# Mutating a nanobody against a HicB family antitoxin

The target is a type II toxin-antitoxin system HicB family antitoxin from Eubacteriales.

Target sequence: MTQQYCARLIPENDGRWTVEVPALPGCVTWGNTREEALERIKEAVELYLEVLKEEGKPIPADKSIFTKIEVAI

Starting nanobody, numbered sequentially and not by an antibody scheme: QVQLQESGGGLVQPGGSLRLSCAASGTIYRAGAMGWYRQAPGKERELVASILAGKLKNYAESVEGRFTISRDNVKNTLYLQMNSLKPEDTAMYYCRDGVHDSWGQGTQVTVSS

Predicted structure:
Amino acid sequence: MTQQYCARLIPENDGRWTVEVPALPGCVTWGNTREEALERIKEAVELYLEVLKEEGKPIPADKSIFTKIEVAI
Amino acid sequence: QVQLQESGGGLVQPGGSLRLSCAASGTIYRAGAMGWYRQAPGKERELVASILAGKLKNYAESVEGRFTISRDNVKNTLYLQMNSLKPEDTAMYYCRDGVHDSWGQGTQVTVSS
């Protein structure tokens, strides 16, 4: 059984990608491409959750949905 | 809630070495990421190195093989060992705690002949 977490991808001006999981405070990494960043955030989440387990802390669930809205400005 | 203080910057010749330190006051999340960023005059701030969960390290391509990030959880201190320094490494270096989105005030590194 797997759990899903929303990942937020942020393109940087130098062509790299920052990626974070908002449900896990401080779970952030980056990659040289979008695909690399996604691979690295998966590893980052696994390590993050390993530390939570070692400390006896609950594993947060992520039920968030992100959507874009159009507004006049 | 977290105060970060960088130190260890200075003037160094090309090919030289420096070790940066970032002392943290307050609670640091062991699972979270910490990192080093730099900003040269006229440029945007860029990520140099990060470490997550004390284990997952990432480096900018320009510093890979020359810089080493590490973290001492007992002392709440983040380090950046900088070897084989080049003039293009000249910048203000900032420590960041990703959990609290906190930044230090920076330490200047100047590499010149």
């Amino acid at each position: 059984m797997t759990q899903q977490y929303c990942a937020r991808l942020i393109p940087e001006n130098d062509g790299r990608w920052t990626v974070e999981v908002p449900a896990l405070p401080g779970c952030v990494t980056w990659g040289n491409t979008r695909e690399e960043a996604l691979e690295r955030i998966k590893e980052a989440v696994e390590l993050y959750l390993e530390v939570l387990k070692e400390e006896g802390k609950p594993i947060p669930a992520d039920k968030s949905i992100f959507t874009k809205i159009e507004v006049a400005i | 809630q977290v105060q970060l203080q960088e130190s260890g910057g200075g003037l160094v010749q090309p090919g030289g070495s420096l070790r940066l330190s970032c002392a943290a006051s307050g609670t640091i999340y062991r699972a979270g990421a910490m990192g080093w960023y730099r900003q040269a005059p006229g440029k945007e701030r860029e990520l140099v190195a990060s470490i997550l969960a004390g284990k997952l390290k990432n480096y900018a391509e320009s510093v890979e093989g020359r810089f080493t990030i590490s973290r001492d959880n007992v002392k709440n201190t983040l380090y950046l060992q900088m070897n084989s320094l080049k003039p293009e490494d000249t910048a203000m270096y900032y420590c960041r705690d990703g959990v609290h989105d906190s930044w230090g005030q920076g330490t200047q590194v100047t590499v010149s002949s």

None of these binders has been made or assayed, so every structure and binding effect here is a prediction.

1. N58D is predicted to bind about as well as the template, meaning the best design so far, which at this point is the starting nanobody. Binder Asn58, in CDR2, hydrogen-bonds to target Thr29 and Arg40 and rests against target Trp30. Aspartate keeps the tryptophan contact but exchanges the hydrogen bonds for a salt bridge to target Arg16. Hydrogen bonds from binder Glu44 to target Asn13 and from the binder Leu47 backbone to target Arg16 also disappear. The gains and losses plausibly cancel, and the template stays.

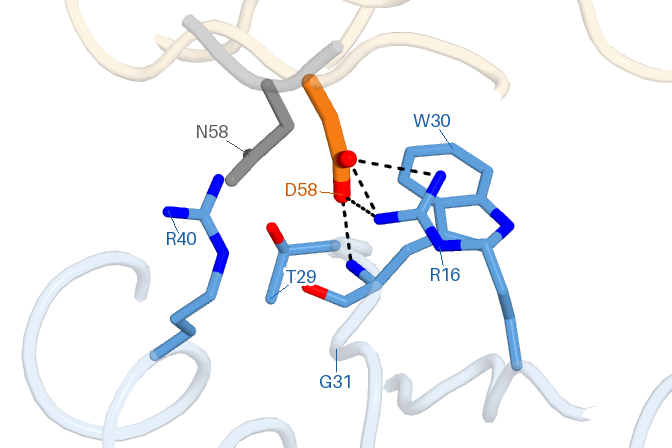
N58D, with the old side chain in gray, the new one in orange, and target Arg16, Thr29, Trp30 and Arg40 in blue. The close-ups each come from a single predicted structure, whose polar contacts are dashed; the text follows the consensus of the predictions, so the two can differ.

2. L52Y lowers predicted affinity sharply. In the template, CDR2 Leu52 sits against target Cys27, on a strand, and target Ala44, on a helix. With tyrosine the model finds no reliable binding arrangement, so there are no new contacts to interpret. A long, rigid ring with a polar tip probably fits this small nonpolar site poorly. The mutation is dropped.

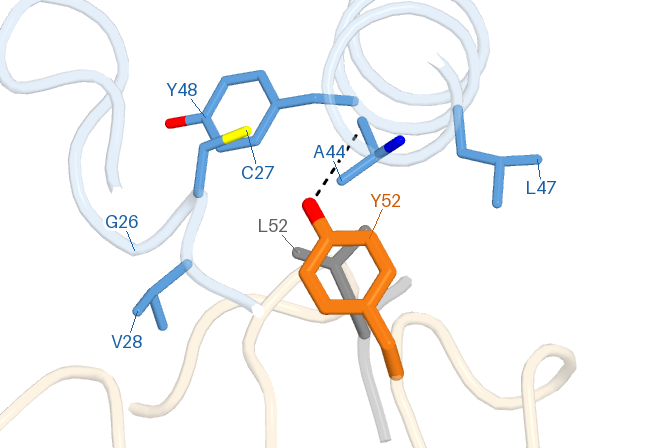
L52Y among target Cys27, Val28, Ala44, Leu47 and Tyr48.

3. When L52G is modeled, the complex is strongly destabilized, and again the nanobody cannot be placed with confidence. Glycine removes the side chain that reaches target Cys27 and Ala44, and it may loosen CDR2 as well. Since both a larger and a smaller residue fare badly, the site seems to favor something of leucine's size and shape. The binder keeps Leu52.

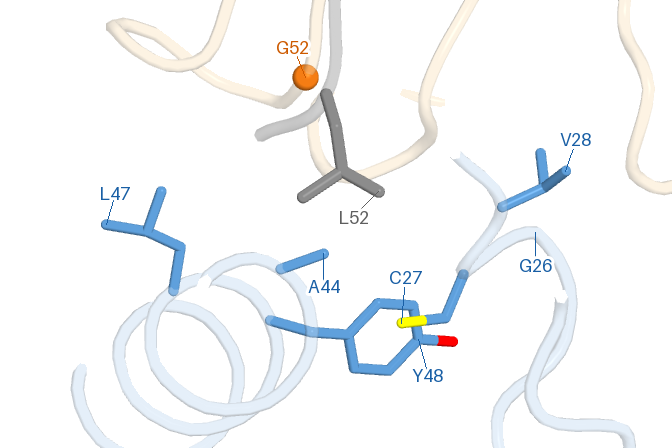
L52G laid onto the template's pose, near target Cys27, Val28, Ala44, Leu47 and Tyr48.

4. N58D/V99A is a predicted improvement on the template. This time binder Asp58 retains the contacts with target Thr29 and Trp30 and forms a salt bridge with target Arg40. In CDR3, Val99 lies against target Pro25 and Gly26, whereas alanine only grazes them. Binder Tyr29, in CDR1, gains a hydrogen bond to target Tyr48 and settles against that ring and target Leu52. Meanwhile binder Arg30 lets go of target Val51 and Glu54, and binder Glu44 loses its bond to target Asn13. Because N58D alone is neutral, V99A makes the difference in this background, perhaps by letting the nanobody seat differently. Both mutations enter the template.

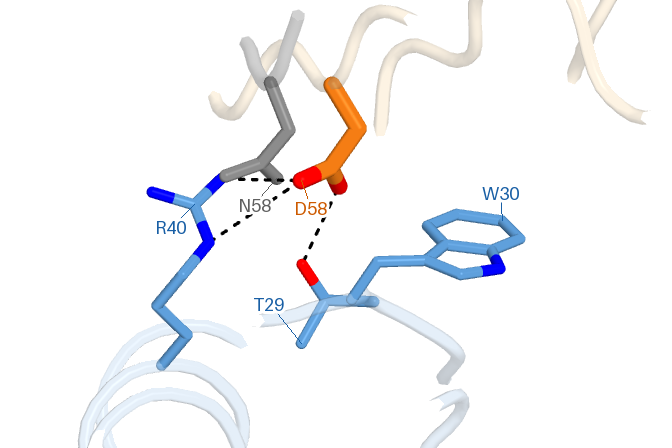
The N58D mutation of this pair, with target Thr29, Trp30 and Arg40.

5. D58M reduces the affinity expected of this binder. Methionine lies against target Trp30 and Arg40, but it does not reproduce aspartate's salt bridge to the arginine or its hydrogen bond to target Thr29. Binder Tyr29 also comes away from target Tyr48 and Leu52. A flexible nonpolar chain apparently offers too little in return for the polar contacts, and Asp58 stays.

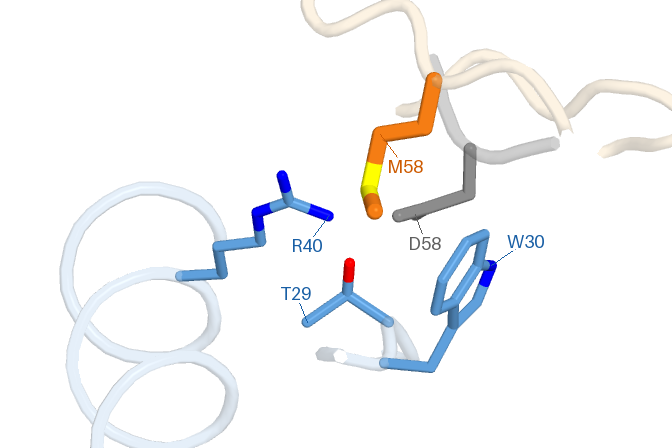
D58M beside target Thr29, Trp30 and Arg40.

6. With G32L, the modeled complex is far less stable. Binder Gly32, in CDR1, makes only glancing contact with target Pro25, Gly26 and Tyr48, which can make it look like a place to add packing. Leucine, however, yields no trustworthy pose. Glycine may be what allows the loop to approach so closely, either through its size or through backbone angles that other residues adopt poorly. The template is unchanged.

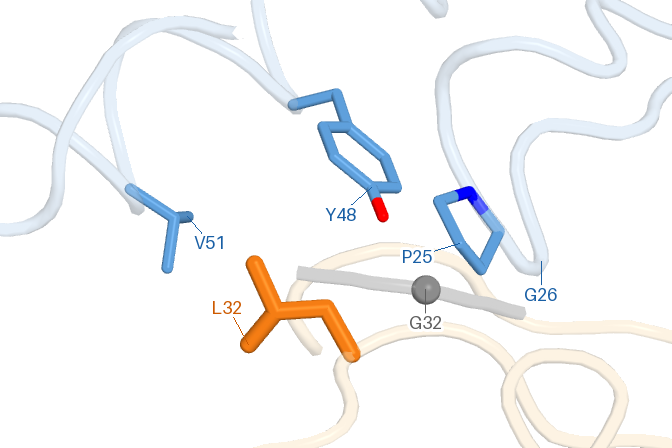
G32L superimposed on the template's pose, with target Pro25, Gly26, Tyr48 and Val51.

7. Y59S is a predicted regression from the template. At this CDR2 position, tyrosine and serine alike scarcely reach target Arg16, so direct contacts do not explain the result. Next door, binder Asp58 gains a salt bridge to target Arg16 and loses its hydrogen bond to target Thr29, while binder Tyr29 leaves target Leu52. The Tyr59 ring may support the binder's own structure and so help position its neighbors. It is retained.

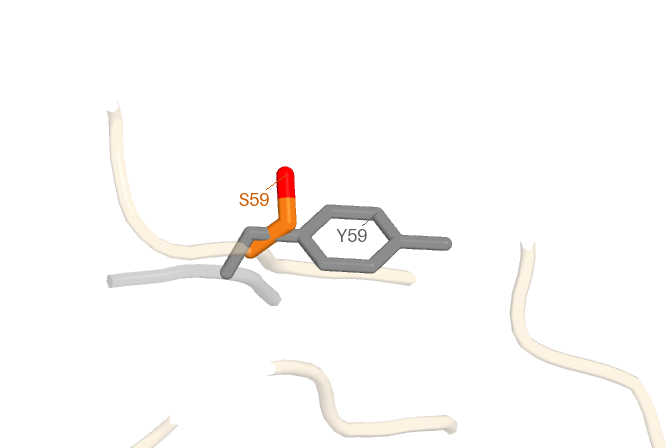
Y59S, with no target residue near enough to be drawn.

8. G32N causes a large drop in predicted affinity. Asparagine presses on target Gly26, which glycine only brushes. Binder Tyr29 trades its hydrogen bond with target Tyr48 for contacts with target Glu55, and binder Arg30 regains target Val51. In CDR2, however, binder Ser50 loses target Trp30 and binder Leu52 loses target Cys27. This suggests that a side chain at position 32 acts as a wedge, making a local contact while lifting other residues away. Gly32 stays.

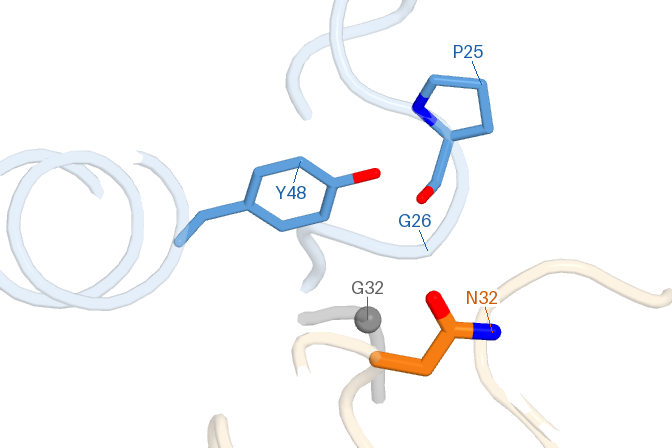
G32N next to target Pro25, Gly26 and Tyr48.

9. Modeling A33E/Y59N gives a severely destabilized complex with no dependable pose. In the template, CDR1 Ala33 forms a backbone-to-backbone hydrogen bond with target Gly26, and binder Tyr59 just skims target Arg16. Glutamate could bring bulk and an unpaired charge to a place where two backbones meet. Yet replacing Tyr59 is already costly in mutant 7, so the loss cannot be assigned to either mutation. Neither is kept.

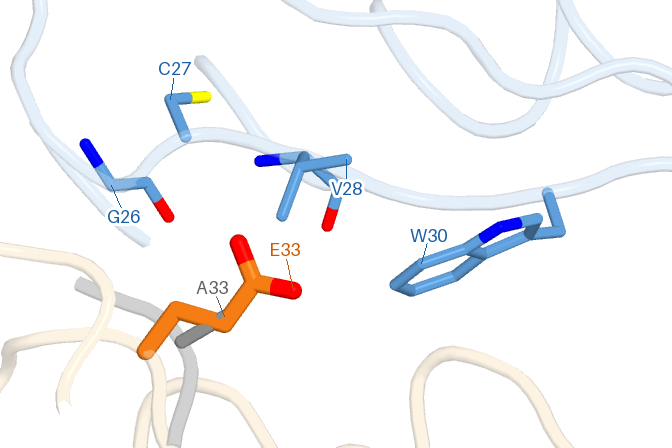
The A33E mutation laid onto the template's pose, with target Gly26, Cys27, Val28 and Trp30.

10. S50H is a large step back from the template in predicted binding. Binder Ser50, in CDR2, touches target Trp30, and histidine reaches both that residue and target Val28. At the same time binder Tyr29 loses its contacts with target Tyr48 and Leu52. The ring may fit against the target strand only by shifting the nanobody, so extra local contact need not mean a better overall fit. The template keeps serine.

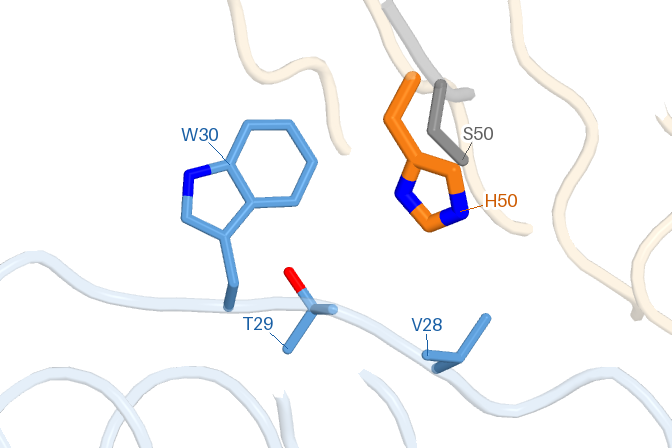
S50H facing target Val28, Thr29 and Trp30.

11. D58Q/A99V leaves predicted affinity about where it is. Binder Gln58 gives up the hydrogen bond to target Thr29 and the salt bridge to target Arg40, but it bonds to the backbone of target Trp30 and lies against both that residue and the arginine. The restored binder Val99 leans on target Gly26. Binder Arg30 recovers target Val51 and Glu54, binder Leu47 meets target Arg16, and binder Tyr29 leaves target Tyr48 and Leu52. This reverses the CDR1 changes of mutant 4 and hints that position 99 influences how that loop sits. The two mutations may offset each other, and the template stands.

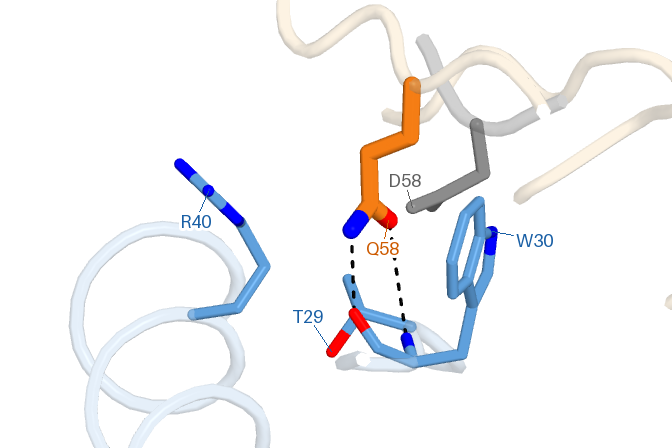
The D58Q mutation of this pair, with target Thr29, Trp30 and Arg40.

12. When A33I/G98S is modeled, the complex is greatly destabilized and has no well-defined arrangement. Both original residues lie by target Gly26: binder Ala33 bonds to it through the backbone, and CDR3 Gly98 touches it lightly. A branched isoleucine could crowd that hydrogen bond, or serine could alter the CDR3 loop. The pair does not separate these possibilities, and both mutations are discarded.

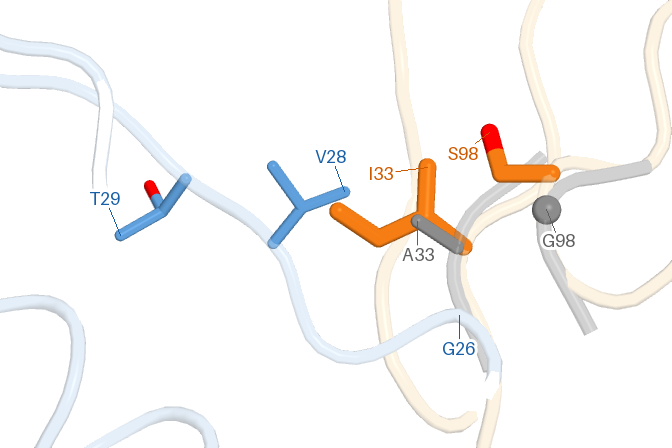
A33I/G98S near target Gly26, Val28 and Thr29.

13. D58Y improves on the template in predicted binding. Tyrosine gives up aspartate's hydrogen bond to target Thr29 and salt bridge to target Arg40, leaving only the contact with target Trp30. The contacts alone do not account for the gain. A broad aromatic ring may cover the tryptophan better than aspartate or the flexible methionine of mutant 5, and it should cost less to remove from water than a carboxylate. Tyr58 joins the template.

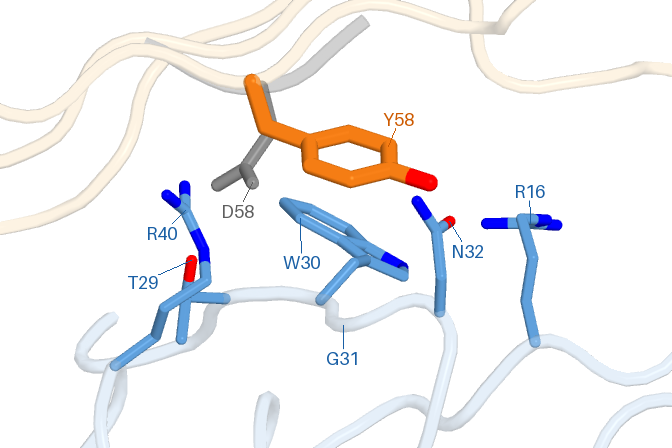
D58Y with target Arg16, Thr29, Trp30, Asn32 and Arg40.

14. K55D cuts predicted affinity steeply, leaving no credible pose. Binder Lys55, in CDR2, lies against target Leu47, and in the starting design it also forms a salt bridge with target Glu50. Aspartate lacks lysine's long hydrocarbon stem and would bring a negative charge toward an acidic helix. Lost packing and repulsion could both contribute. Lys55 stays.

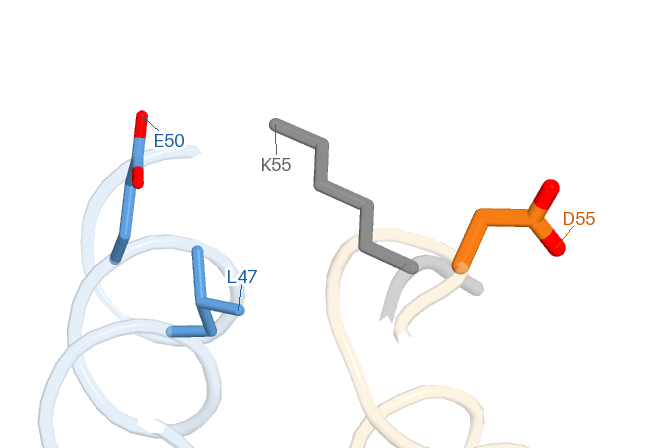
K55D beside target Leu47 and Glu50.

15. With Y29L, the modeled complex is essentially as stable as before. Binder Tyr29 hydrogen-bonds to target Tyr48 and rests on it and on target Leu52. Leucine only brushes those residues and target Pro25 and Lys57, while binder Tyr58 gains a hydrogen bond to target Arg16. Either that bond compensates or the Tyr29 contacts are worth little. Their loss in earlier mutants may therefore be a symptom of a shifted binder more than a cause of the poor predictions. The template keeps Tyr29.

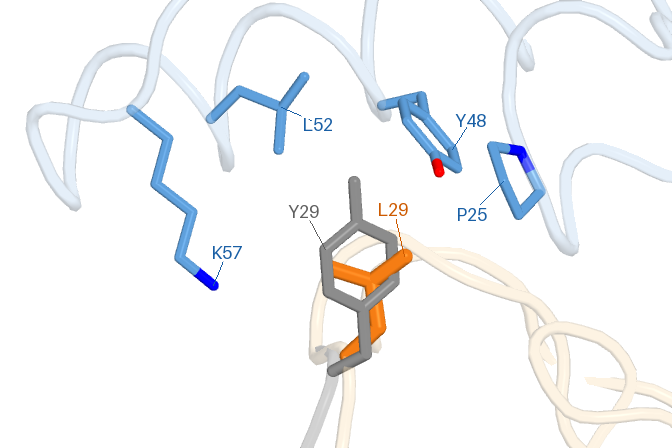
Y29L with target Pro25, Tyr48, Leu52 and Lys57.

16. G98F is a predicted gain over the template. Binder Gly98 hardly reaches target Gly26, whereas phenylalanine extends from CDR3 onto target Val28 and Trp30. Elsewhere, binder Tyr29 gains contact with target Pro25, and binder Tyr58 forms a hydrogen bond to target Asn32. The likely benefit is burial of the strand's hydrophobic face under a ring. Unlike binder Gly32, this glycine seems to have usable space beside it. Phe98 is carried forward.

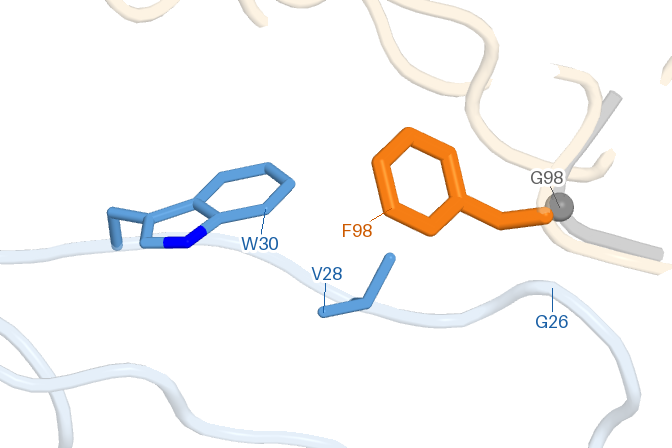
G98F with target Gly26, Val28 and Trp30.

17. A33S/Y58N lowers the computed affinity. Binder Ser33 preserves the backbone bond to target Gly26 and adds a hydrogen bond to the backbone of target Val28. Binder Asn58 bonds to target Thr29 and Arg40 and still touches target Trp30, but it lacks tyrosine's contact with target Arg16 and bond to target Asn32. New hydrogen bonds often gain little because they replace bonds to water. Loss of the ring is a plausible cause given mutant 13, although neither mutation is isolated here. The template is unchanged.

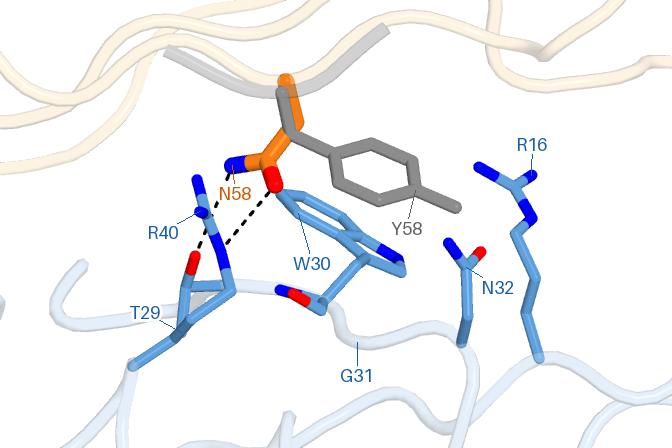
The Y58N mutation of this pair, with target Arg16, Thr29, Trp30, Asn32 and Arg40.

18. When G32V is modeled, the complex is heavily destabilized. Valine bears on target Gly26, where glycine makes only light contact, and binder Tyr29 loses target Pro25. These changes look small for so large an effect. Still, leucine, asparagine and valine all fare badly here despite their different chemistry, which points to limited room or a need for glycine's backbone freedom. Gly32 remains.

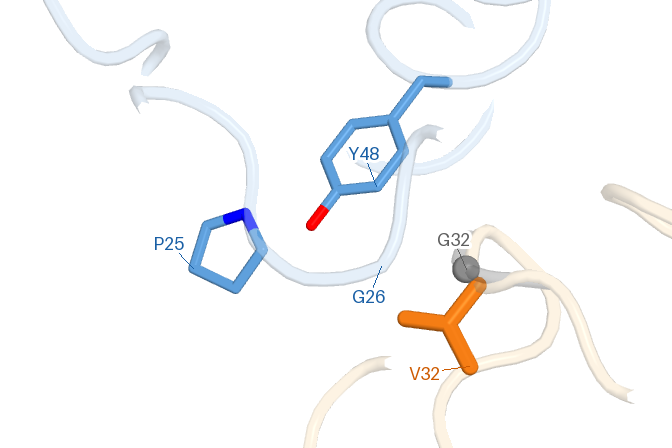
G32V near target Pro25, Gly26 and Tyr48.

19. S50I falls far below the template in predicted binding. Isoleucine loses serine's contact with target Trp30 and only skims target Val28, while binder Tyr58 gains contact with target Arg40. Although this target surface is hydrophobic, a larger nonpolar residue does not pack better on it. Together with S50H, the result suggests that position 50 has room only for a small side chain. The mutation is not kept.

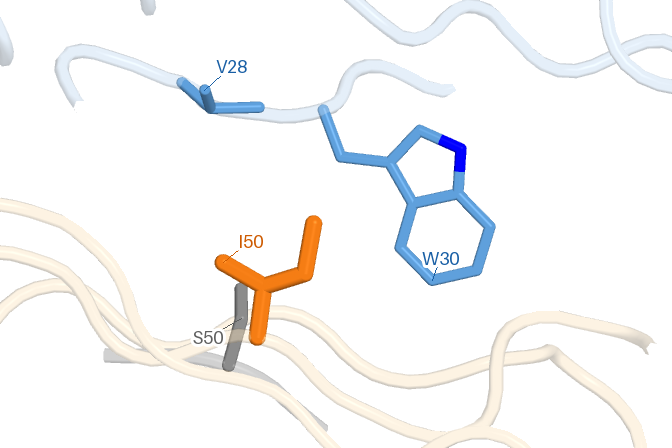
S50I facing target Val28 and Trp30.

The best design overall is mutant 16, which carries N58Y/G98F/V99A relative to the starting nanobody. It is predicted to bind far better than the start, and its interface is modeled with confidence.

Final sequence: QVQLQESGGGLVQPGGSLRLSCAASGTIYRAGAMGWYRQAPGKERELVASILAGKLKYYAESVEGRFTISRDNVKNTLYLQMNSLKPEDTAMYYCRDFAHDSWGQGTQVTVSS

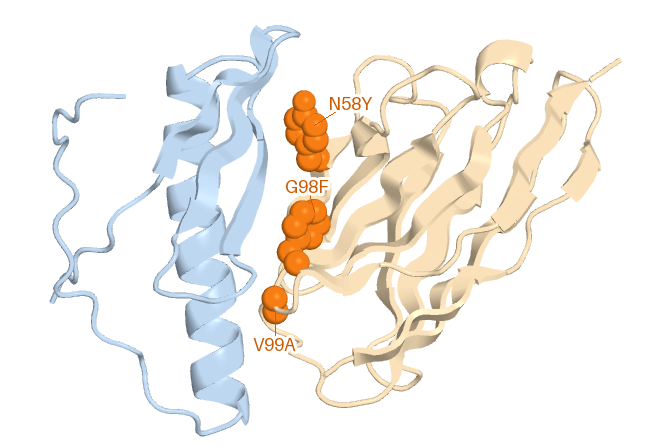
The whole final complex, with the target in pale blue, the binder in pale orange and the side chains that differ from the start as orange spheres.

Against this target, the predictions favor aromatic cover for the strand bearing target Val28 and Trp30. Binder Phe98 reaches both residues, and binder Tyr58 lies against target Trp30 and Arg16 while bonding to target Asn32. Along the target helix, they favor nonpolar packing from CDR2. Binder Leu52 fits against target Cys27 and Ala44, and the long, positive binder Lys55 lies on target Leu47. Binder Ala31, Ala53 and Leu56 also line this helix, although no mutant tests them.

Around these larger side chains, the predictions favor small binder residues: glycine at 32, serine at 50 and, at least alongside Asp58, alanine at 99. Binder Ala33 supplies a backbone hydrogen bond to target Gly26 and seems worth preserving, though it is only ever changed in double mutants. Binder Tyr59 appears to help indirectly, while position 29 tolerates leucine. The changes to avoid are added bulk at binder positions 32 and 50, a much larger or smaller residue at 52, aspartate at 55, and giving up the ring at 58 merely to gain polar contacts.